User: The target is BrxF, a P-loop-containing protein of the bacterial BREX-3 system, and the binder is a nanobody.

Target: MAPPLSNQVAAKIEKARQLYHRLVIVVGPPRSGKTSALRDLHDEHGWPLVNVNLALSEKLLELTAKQRALRVARIVDDIVQDQAGDTVLLDNIEMLFHPELKQDPLRLLQSLSRNRTIVATWRGVQLGSSLTYAAPDHPEFRRFEEPQALIVSSGDVPGSSGATSTQEHSA

Starting nanobody: QLQLVESGGGLVQAGGSMRLSCAASGSISSAIDGWHRQAPGKQRELVAAIWGDGPDYDDSVKGRFTISRDNTKNTVYLQMNSLKVEDTAVYYCARLDLGKGDQNYWGQGTQVTVSS

In silico complex, binder last:
């Protein structure tokens, strides 16, 4: 019997505080319960919850196309730094993968996680020691080896059970 | 060059519904379309956006508002249900074109007033 996704994430948050990159990635397909888990954590612990797609979109509308790629990383950092406390929950990060913004989203998250615990939802899968974003035939598909983050999979919706448990290394 | 024109606002009682429309004068094949609102004395806030992976909503409107896009009519909609007095604001549509946007694309705004 697997614990609720939010409890699994909370456990990884505690482990992450001892790491160089205090990063927890909640990986799974759309509508796999990732947002609900972060909402539950926000409601229970008071940790700030940020919709990155919305917050970033709002700031980018104030910029020209030339300014956007140069400023995205600082804008996201400012959004996170404006949050109170030692833990920040980031939901809806897909805009960071847009080719025109020219970001390395994993490196950005790692940078944010040096001084605070960062939890981010991620549309993809964990495959052994690698983390992917999007489907293989999608134009924004990316693969990251050894991501230097703690990973929690939300992959089983519906019909999930303890049979396909999340493992940090390997299939 | 791209013009966005909002319509559909007005006065409605709390608990009611209203649909806003945002007609674009040109093609809407890319980017992010969004609805922003600004209440008196407050900063403008993005409440709903739609882009390739579907809609995103601010928590204050999630479950009550629905953004949609009809590309054949070059129009973006905001269906607002279960309206509250705090939803009273001027609503603006906007378009963010990540690849080619040297200009902000904003509508002129439409007033939504929710009476108790």
């Amino acid at each position: 019997m697997a614990p609720p996704l939010s409890n699994q994430v909370a456990a990884k948050i505690e482990k992450a505080r001892q790491l160089y990159h205090r990063l927890v990635i909640v990986v799974g397909p759309p509508r796999s319960g990732k947002t609900s888990a972060l909402r539950d954590l926000h409601d229970e612990h008071g940790w700030p919850l940020v919709n990155v797609n919305l917050a970033l979109s709002e700031k980018l509308l104030e910029l020209t196309a030339k300014q956007r790629a140069l400023r995205v990383a600082r804008i996201v950092d400012d959004i996170v730094q404006d949050q109170a406390g030692d833990t920040v929950l980031l939901d809806n990060i897909e805009m960071l993968f847009h080719p025109e913004l020219k970001q390395d989203p994993l490196r950005l998250l790692q940078s944010l996680s040096r001084n605070r615990t960062i939890v981010a939802t991620w549309r993809g899968v964990q495959l052994g020691s690698s983390l992917t974003y999007a489907a293989p035939d999608h134009p924004e598909f990316r693969r990251f080896e050894e991501p230097q983050a703690l990973i929690v999979s939300s992959g089983d919706v519906p019909g999930s059970s303890g049979a396909t448990s999340t493992q940090e290394h390997s299939a | 060059q791209l013009q966005l024109v909002e319509s559909g606002g007005g006065l409605v009682q709390a608990g009611g519904s209203m649909r806003l429309s945002c007609a674009a004068s040109g093609s809407i094949s890319s980017a992010i379309d969004g609805w922003h609102r600004q209440a008196p004395g407050k900063q403008r806030e993005l409440v709903a956006a739609i882009w390739g992976d579907g809609p995103d909503y601010d928590d204050s409107v999630k479950g009550r508002f629905t953004i949609s896009r009809d590309n054949t009519k070059n129009t973006v909609y905001l269906q607002m249900n279960s309206l509250k007095v705090e939803d009273t604001a001027v609503y603006y549509c906007a378009r963010l074109d990540l690849g080619k946007g040297d200009q902000n694309y904003w509508g002129q705004g439409t007033q939504v007033t929710v009476s108790s």

Where does the nanobody sit?

Expert: It covers a largely helical site, where the target's nonpolar L54, L60, L61 and M95 lie among polar and charged residues such as R39, N53, R68 and E94. Numbering is sequential along each chain and follows no antibody scheme. All structures and binding outcomes here are computational estimates, and none has been measured.

User: How does the first round, A31→S/D56→S, fare?

Expert: It brings a large predicted loss. In CDR2, D56 hydrogen-bonds to target N53 and N92, while CDR1's A31 has no steady contact. Serine may be too short to replace the aspartate, but the variant has no reliable pose to confirm that. The start remains the working design.

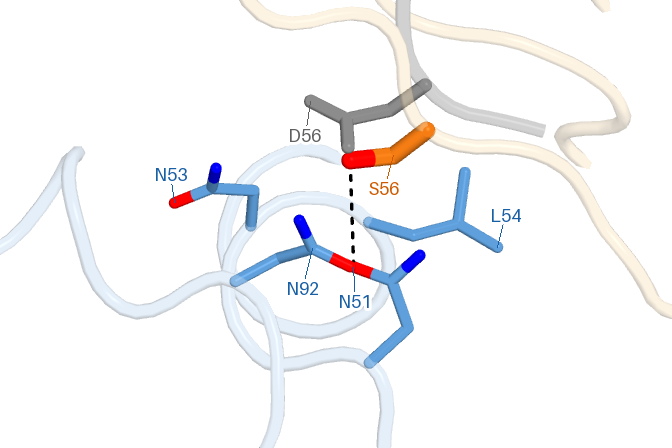
D56→S beside target N53 and N92, with the old side chain gray, the new one orange and target residues blue. Dashes in these pictures mark polar contacts in a single prediction; the text follows the consensus of the predictions, so the two can differ.

User: What about G54→I/L98→F/G101→N?

Expert: Predicted binding is sharply reduced. Beforehand, CDR3's L98 rests against target H98 and E100, and G101 shares a backbone hydrogen bond with target A65. The variant cannot be placed confidently, so the cause is unclear.

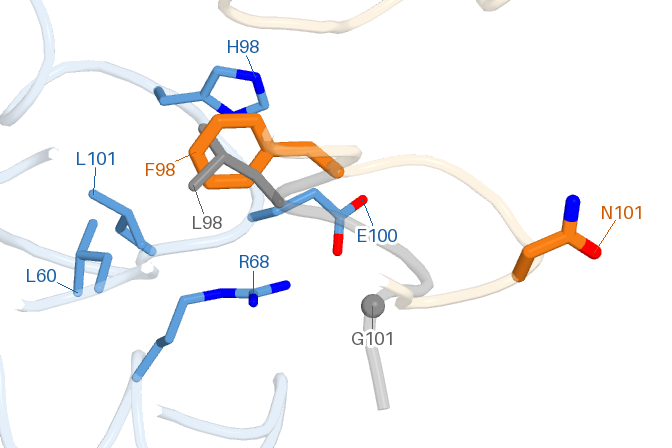
L98→F/G101→N with target R68, H98 and E100.

User: And A94→S/L96→W/D102→E?

Expert: It scores far below the working design. Binder A94 and L96 originally meet target L61, with L96 also reaching L60 and R68. Tryptophan might crowd that patch, though the new pose is too uncertain to tell.

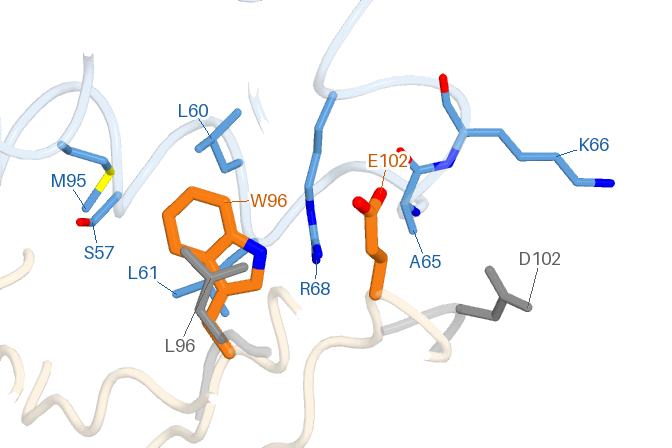
L96→W/D102→E overlaid on the earlier pose, near target L60, L61 and R68.

User: What does I32→M/W51→Y/D58→N/L98→T do?

Expert: A large predicted loss follows, with no dependable pose. Binder I32 and W51 both lean on target M95, and L98 on H98 and E100, so several packing contacts may be disturbed together.

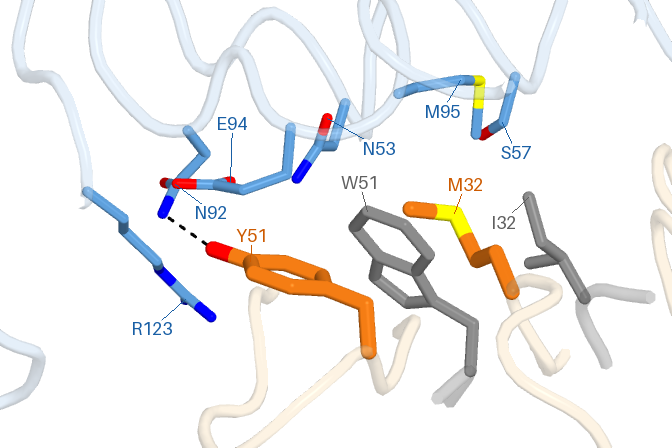
I32→M/W51→Y around target N53, E94 and M95.

User: How about G54→I/N104→T?

Expert: This gives a large predicted gain and becomes the working design. I54 packs against target E94, where glycine had no steady contact. T104 retains asparagine's packing and hydrogen bond with target L61 and adds a hydrogen bond to R68. The pose shifts, bringing binder I32 and H36 onto target L61, while binder D97 loses its bond to R68. Either mutation could be responsible.

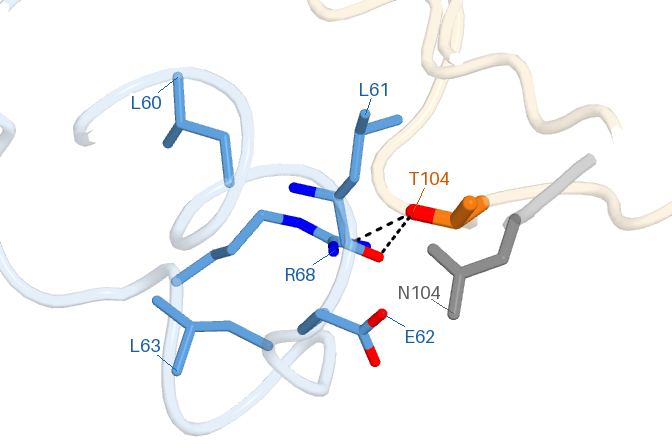
N104→T beside target L61 and R68.

User: What happens with W51→L/L98→M/D102→Y/T104→Y?

Expert: Predicted binding drops steeply. In the working design, W51 hydrogen-bonds to target H98, and D102 and T104 to target R68. Two bulky tyrosines may fit poorly there, but no trustworthy pose shows it.

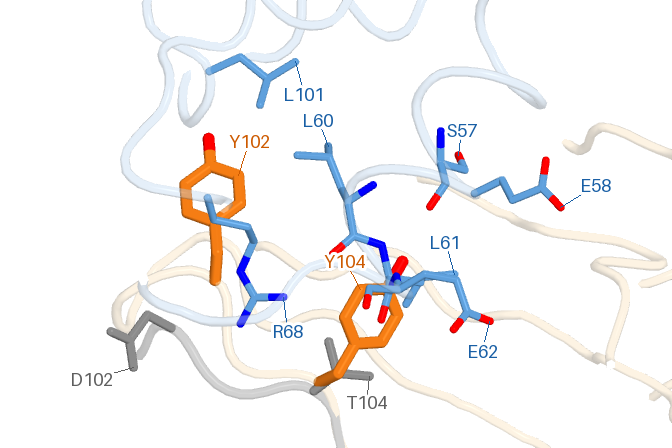
D102→Y/T104→Y overlaid on the earlier pose, near target L61 and R68.

User: And D56→L/Y57→I/A94→D?

Expert: The variant scores far below the working design and has no clear placement. Leucine cannot reproduce D56's side-chain hydrogen bonding, here to target N51, N53 and N92, and D94 would put a charge near the target's nonpolar L61. Both are plausible costs.

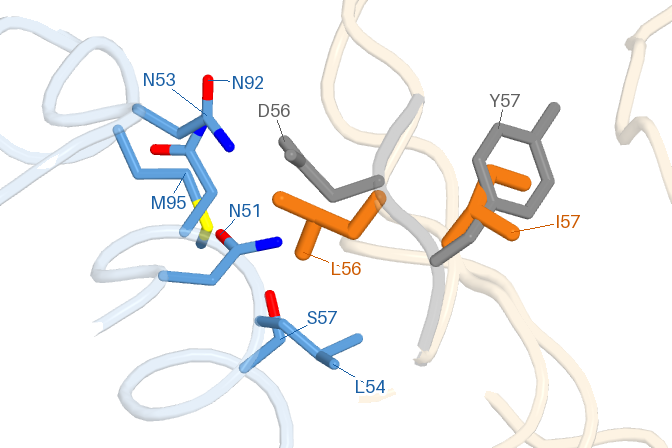
D56→L/Y57→I overlaid on the earlier pose, near target N51, N53 and N92.

User: What comes of I32→L/W51→L/G101→N?

Expert: Predicted binding is greatly improved, and all three mutations carry forward. L32 keeps target S57, L60 and L61 but leaves M95. L51 covers target M95, H98 and L101 as tryptophan did, without the hydrogen bond, and binder N101 makes no steady contact. Binder I54 gains target M95, yet these modest changes hardly explain the size of the gain. W51→L and G101→N both appeared in losing sets, so a combination's result is no verdict on each member.

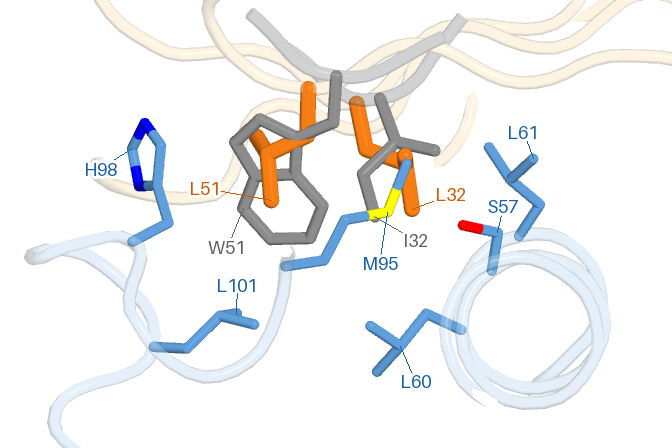
I32→L/W51→L with target L60, L61, M95 and H98.

User: How does L32→F/L51→Y/D56→N compare?

Expert: It scores below the working design. The pose shifts, F32 loses target L60 and L61, and Y51 leaves target L101 while hydrogen-bonding to E140. N56 keeps the bonds to target N51 and N53 and removes a negative charge near E94. The lost packing against leucines may outweigh that relief.

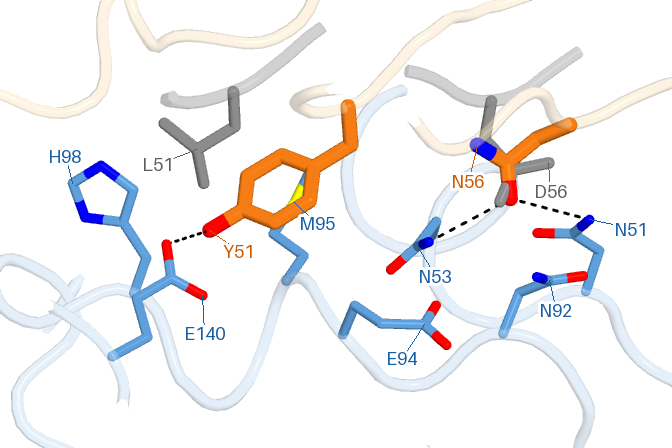
L51→Y/D56→N with target N53, E94 and E140.

User: What about L51→V/A94→V/G99→H?

Expert: The predicted loss is large. V94 and H99 pack against target L61 and E100 respectively, but the shorter V51 gives up target H98 and L101. In the shifted pose, binder L32 again loses target L60 and L61, suggesting that this nonpolar contact matters.

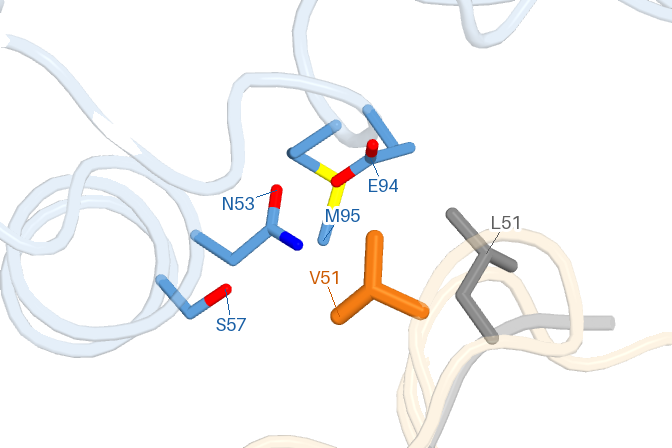
L51→V near target N53, E94 and M95, with the old binder overlaid on the new pose.

User: And S30→T/P55→T/D58→S/D102→P?

Expert: It yields a predicted gain, and all four join the working design. P102 trades aspartate's salt bridge and hydrogen bond with target R68 for a backbone hydrogen bond with Q67 and packing against Q67 and L70. Binder T30 still meets target E100, T55 has no steady contact, and S58 loosens against target L54. Proline may steady CDR3 along the target loop, though its effect is not isolated.

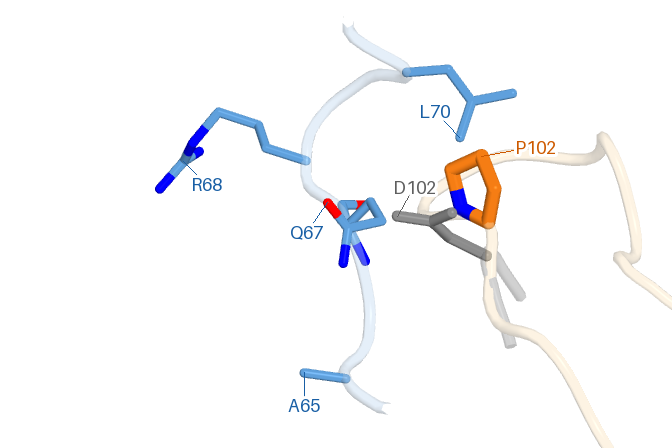
D102→P beside target Q67, R68 and L70.

User: What does I54→Y/Y57→I do?

Expert: Predicted binding is reduced. Y54 retains target E94 and M95 and adds hydrogen bonds to Y133 and E140, while binder position 57 stays marginal. Binder W106 loses its bond to the target's L61 backbone, but otherwise the contacts explain little.

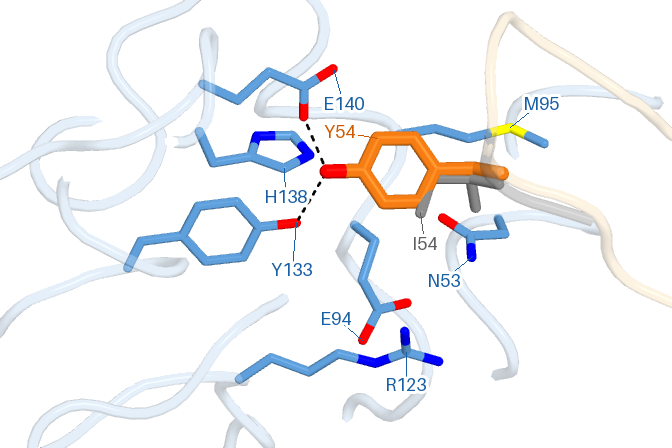
I54→Y with target E94, M95, Y133 and E140.

User: How about L96→I/T104→Y?

Expert: That is a predicted loss. Binder position 96 exchanges target L60 and L70 for L63, and Y104 lacks threonine's hydrogen bonds to the target backbone at L60 and L63. Binder P102 also loses target Q67, so the new shapes probably unseat CDR3.

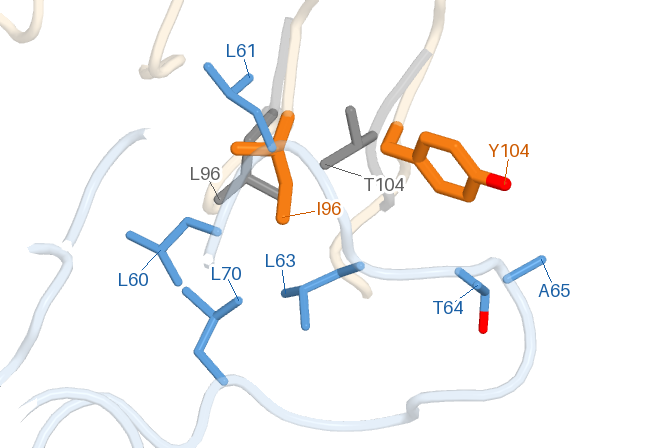
L96→I/T104→Y among target L60, L63, T64 and L70.

User: What happens with L32→V/I50→Y/Q103→N?

Expert: It scores far below the working design. V32 no longer reaches target L60, N103 loses glutamine's packing against target A65 and K66, and binder position 50 goes from grazing target M95 to no steady contact. The two shortened side chains may be the cost.

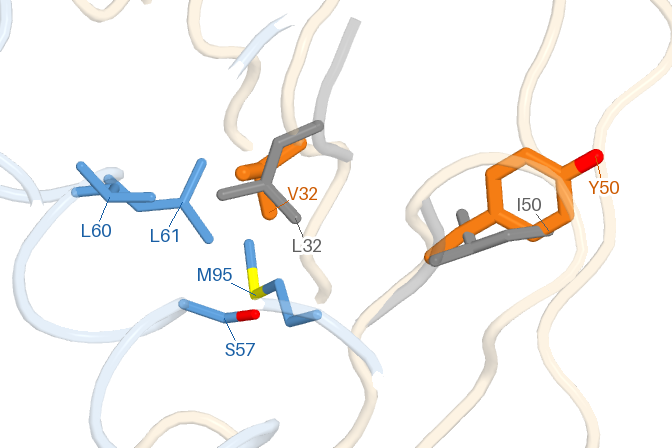
L32→V/I50→Y with target L60, L61 and M95.

User: And T30→K/N101→E?

Expert: Predicted binding is essentially unchanged, so neither is kept. K30 adds a salt bridge to target E100, while E101 only brushes target K66, where asparagine packed. The effects may cancel, or both may be small.

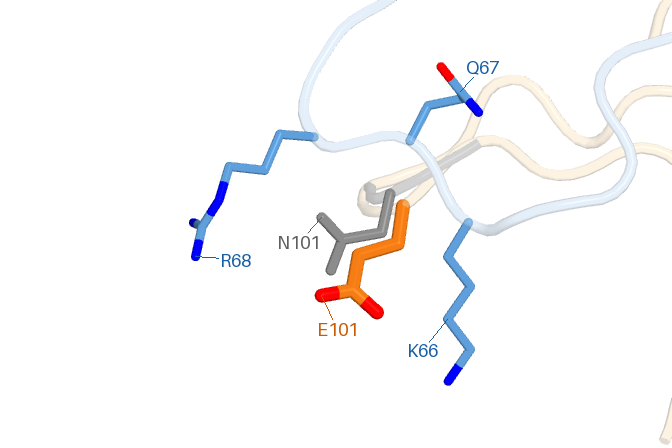
N101→E near target K66, Q67 and R68.

User: Which design is best overall, and what does this target want?

Expert: The design from round eleven is best, with predicted binding far above the start. It carries S30→T/I32→L/W51→L/G54→I/P55→T/D58→S/G101→N/D102→P/N104→T.

Final nanobody: QLQLVESGGGLVQAGGSMRLSCAASGSISTALDGWHRQAPGKQRELVAAILGDITDYSDSVKGRFTISRDNTKNTVYLQMNSLKVEDTAVYYCARLDLGKNPQTYWGQGTQVTVSS

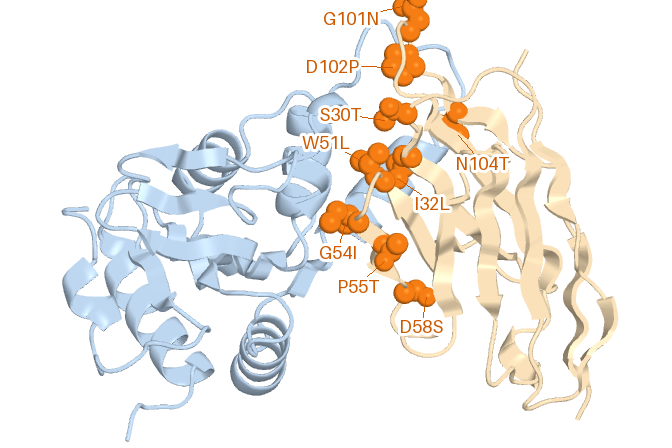
The final complex, with the target pale blue, the binder pale orange and side chains that differ from the start as orange spheres.

The predictions favor medium-sized aliphatic side chains at the center: L32 against target L60, L61 and M95, L51 against target M95, H98 and L101, I54 against target E94 and M95, and L96 against target L60 and L70. Around them, they favor a hydrogen-bonding side chain at 56 for target N51 and N53, and compact P102 and T104 flanking the longer Q103 along the target's L60 to L70 stretch. The framework contributes too, with H36 and W106 at target L61, L46 at target L54, and D59 forming a salt bridge with target R39.

Because every round combines mutations, the cautions are inferences. The predictions lean against new aromatics at 32, 54, 96 and 104, valine at 32 or 51, and serine or leucine at 56. They favor preserving the nonpolar packing and backbone hydrogen bonds over adding polar contacts at their expense.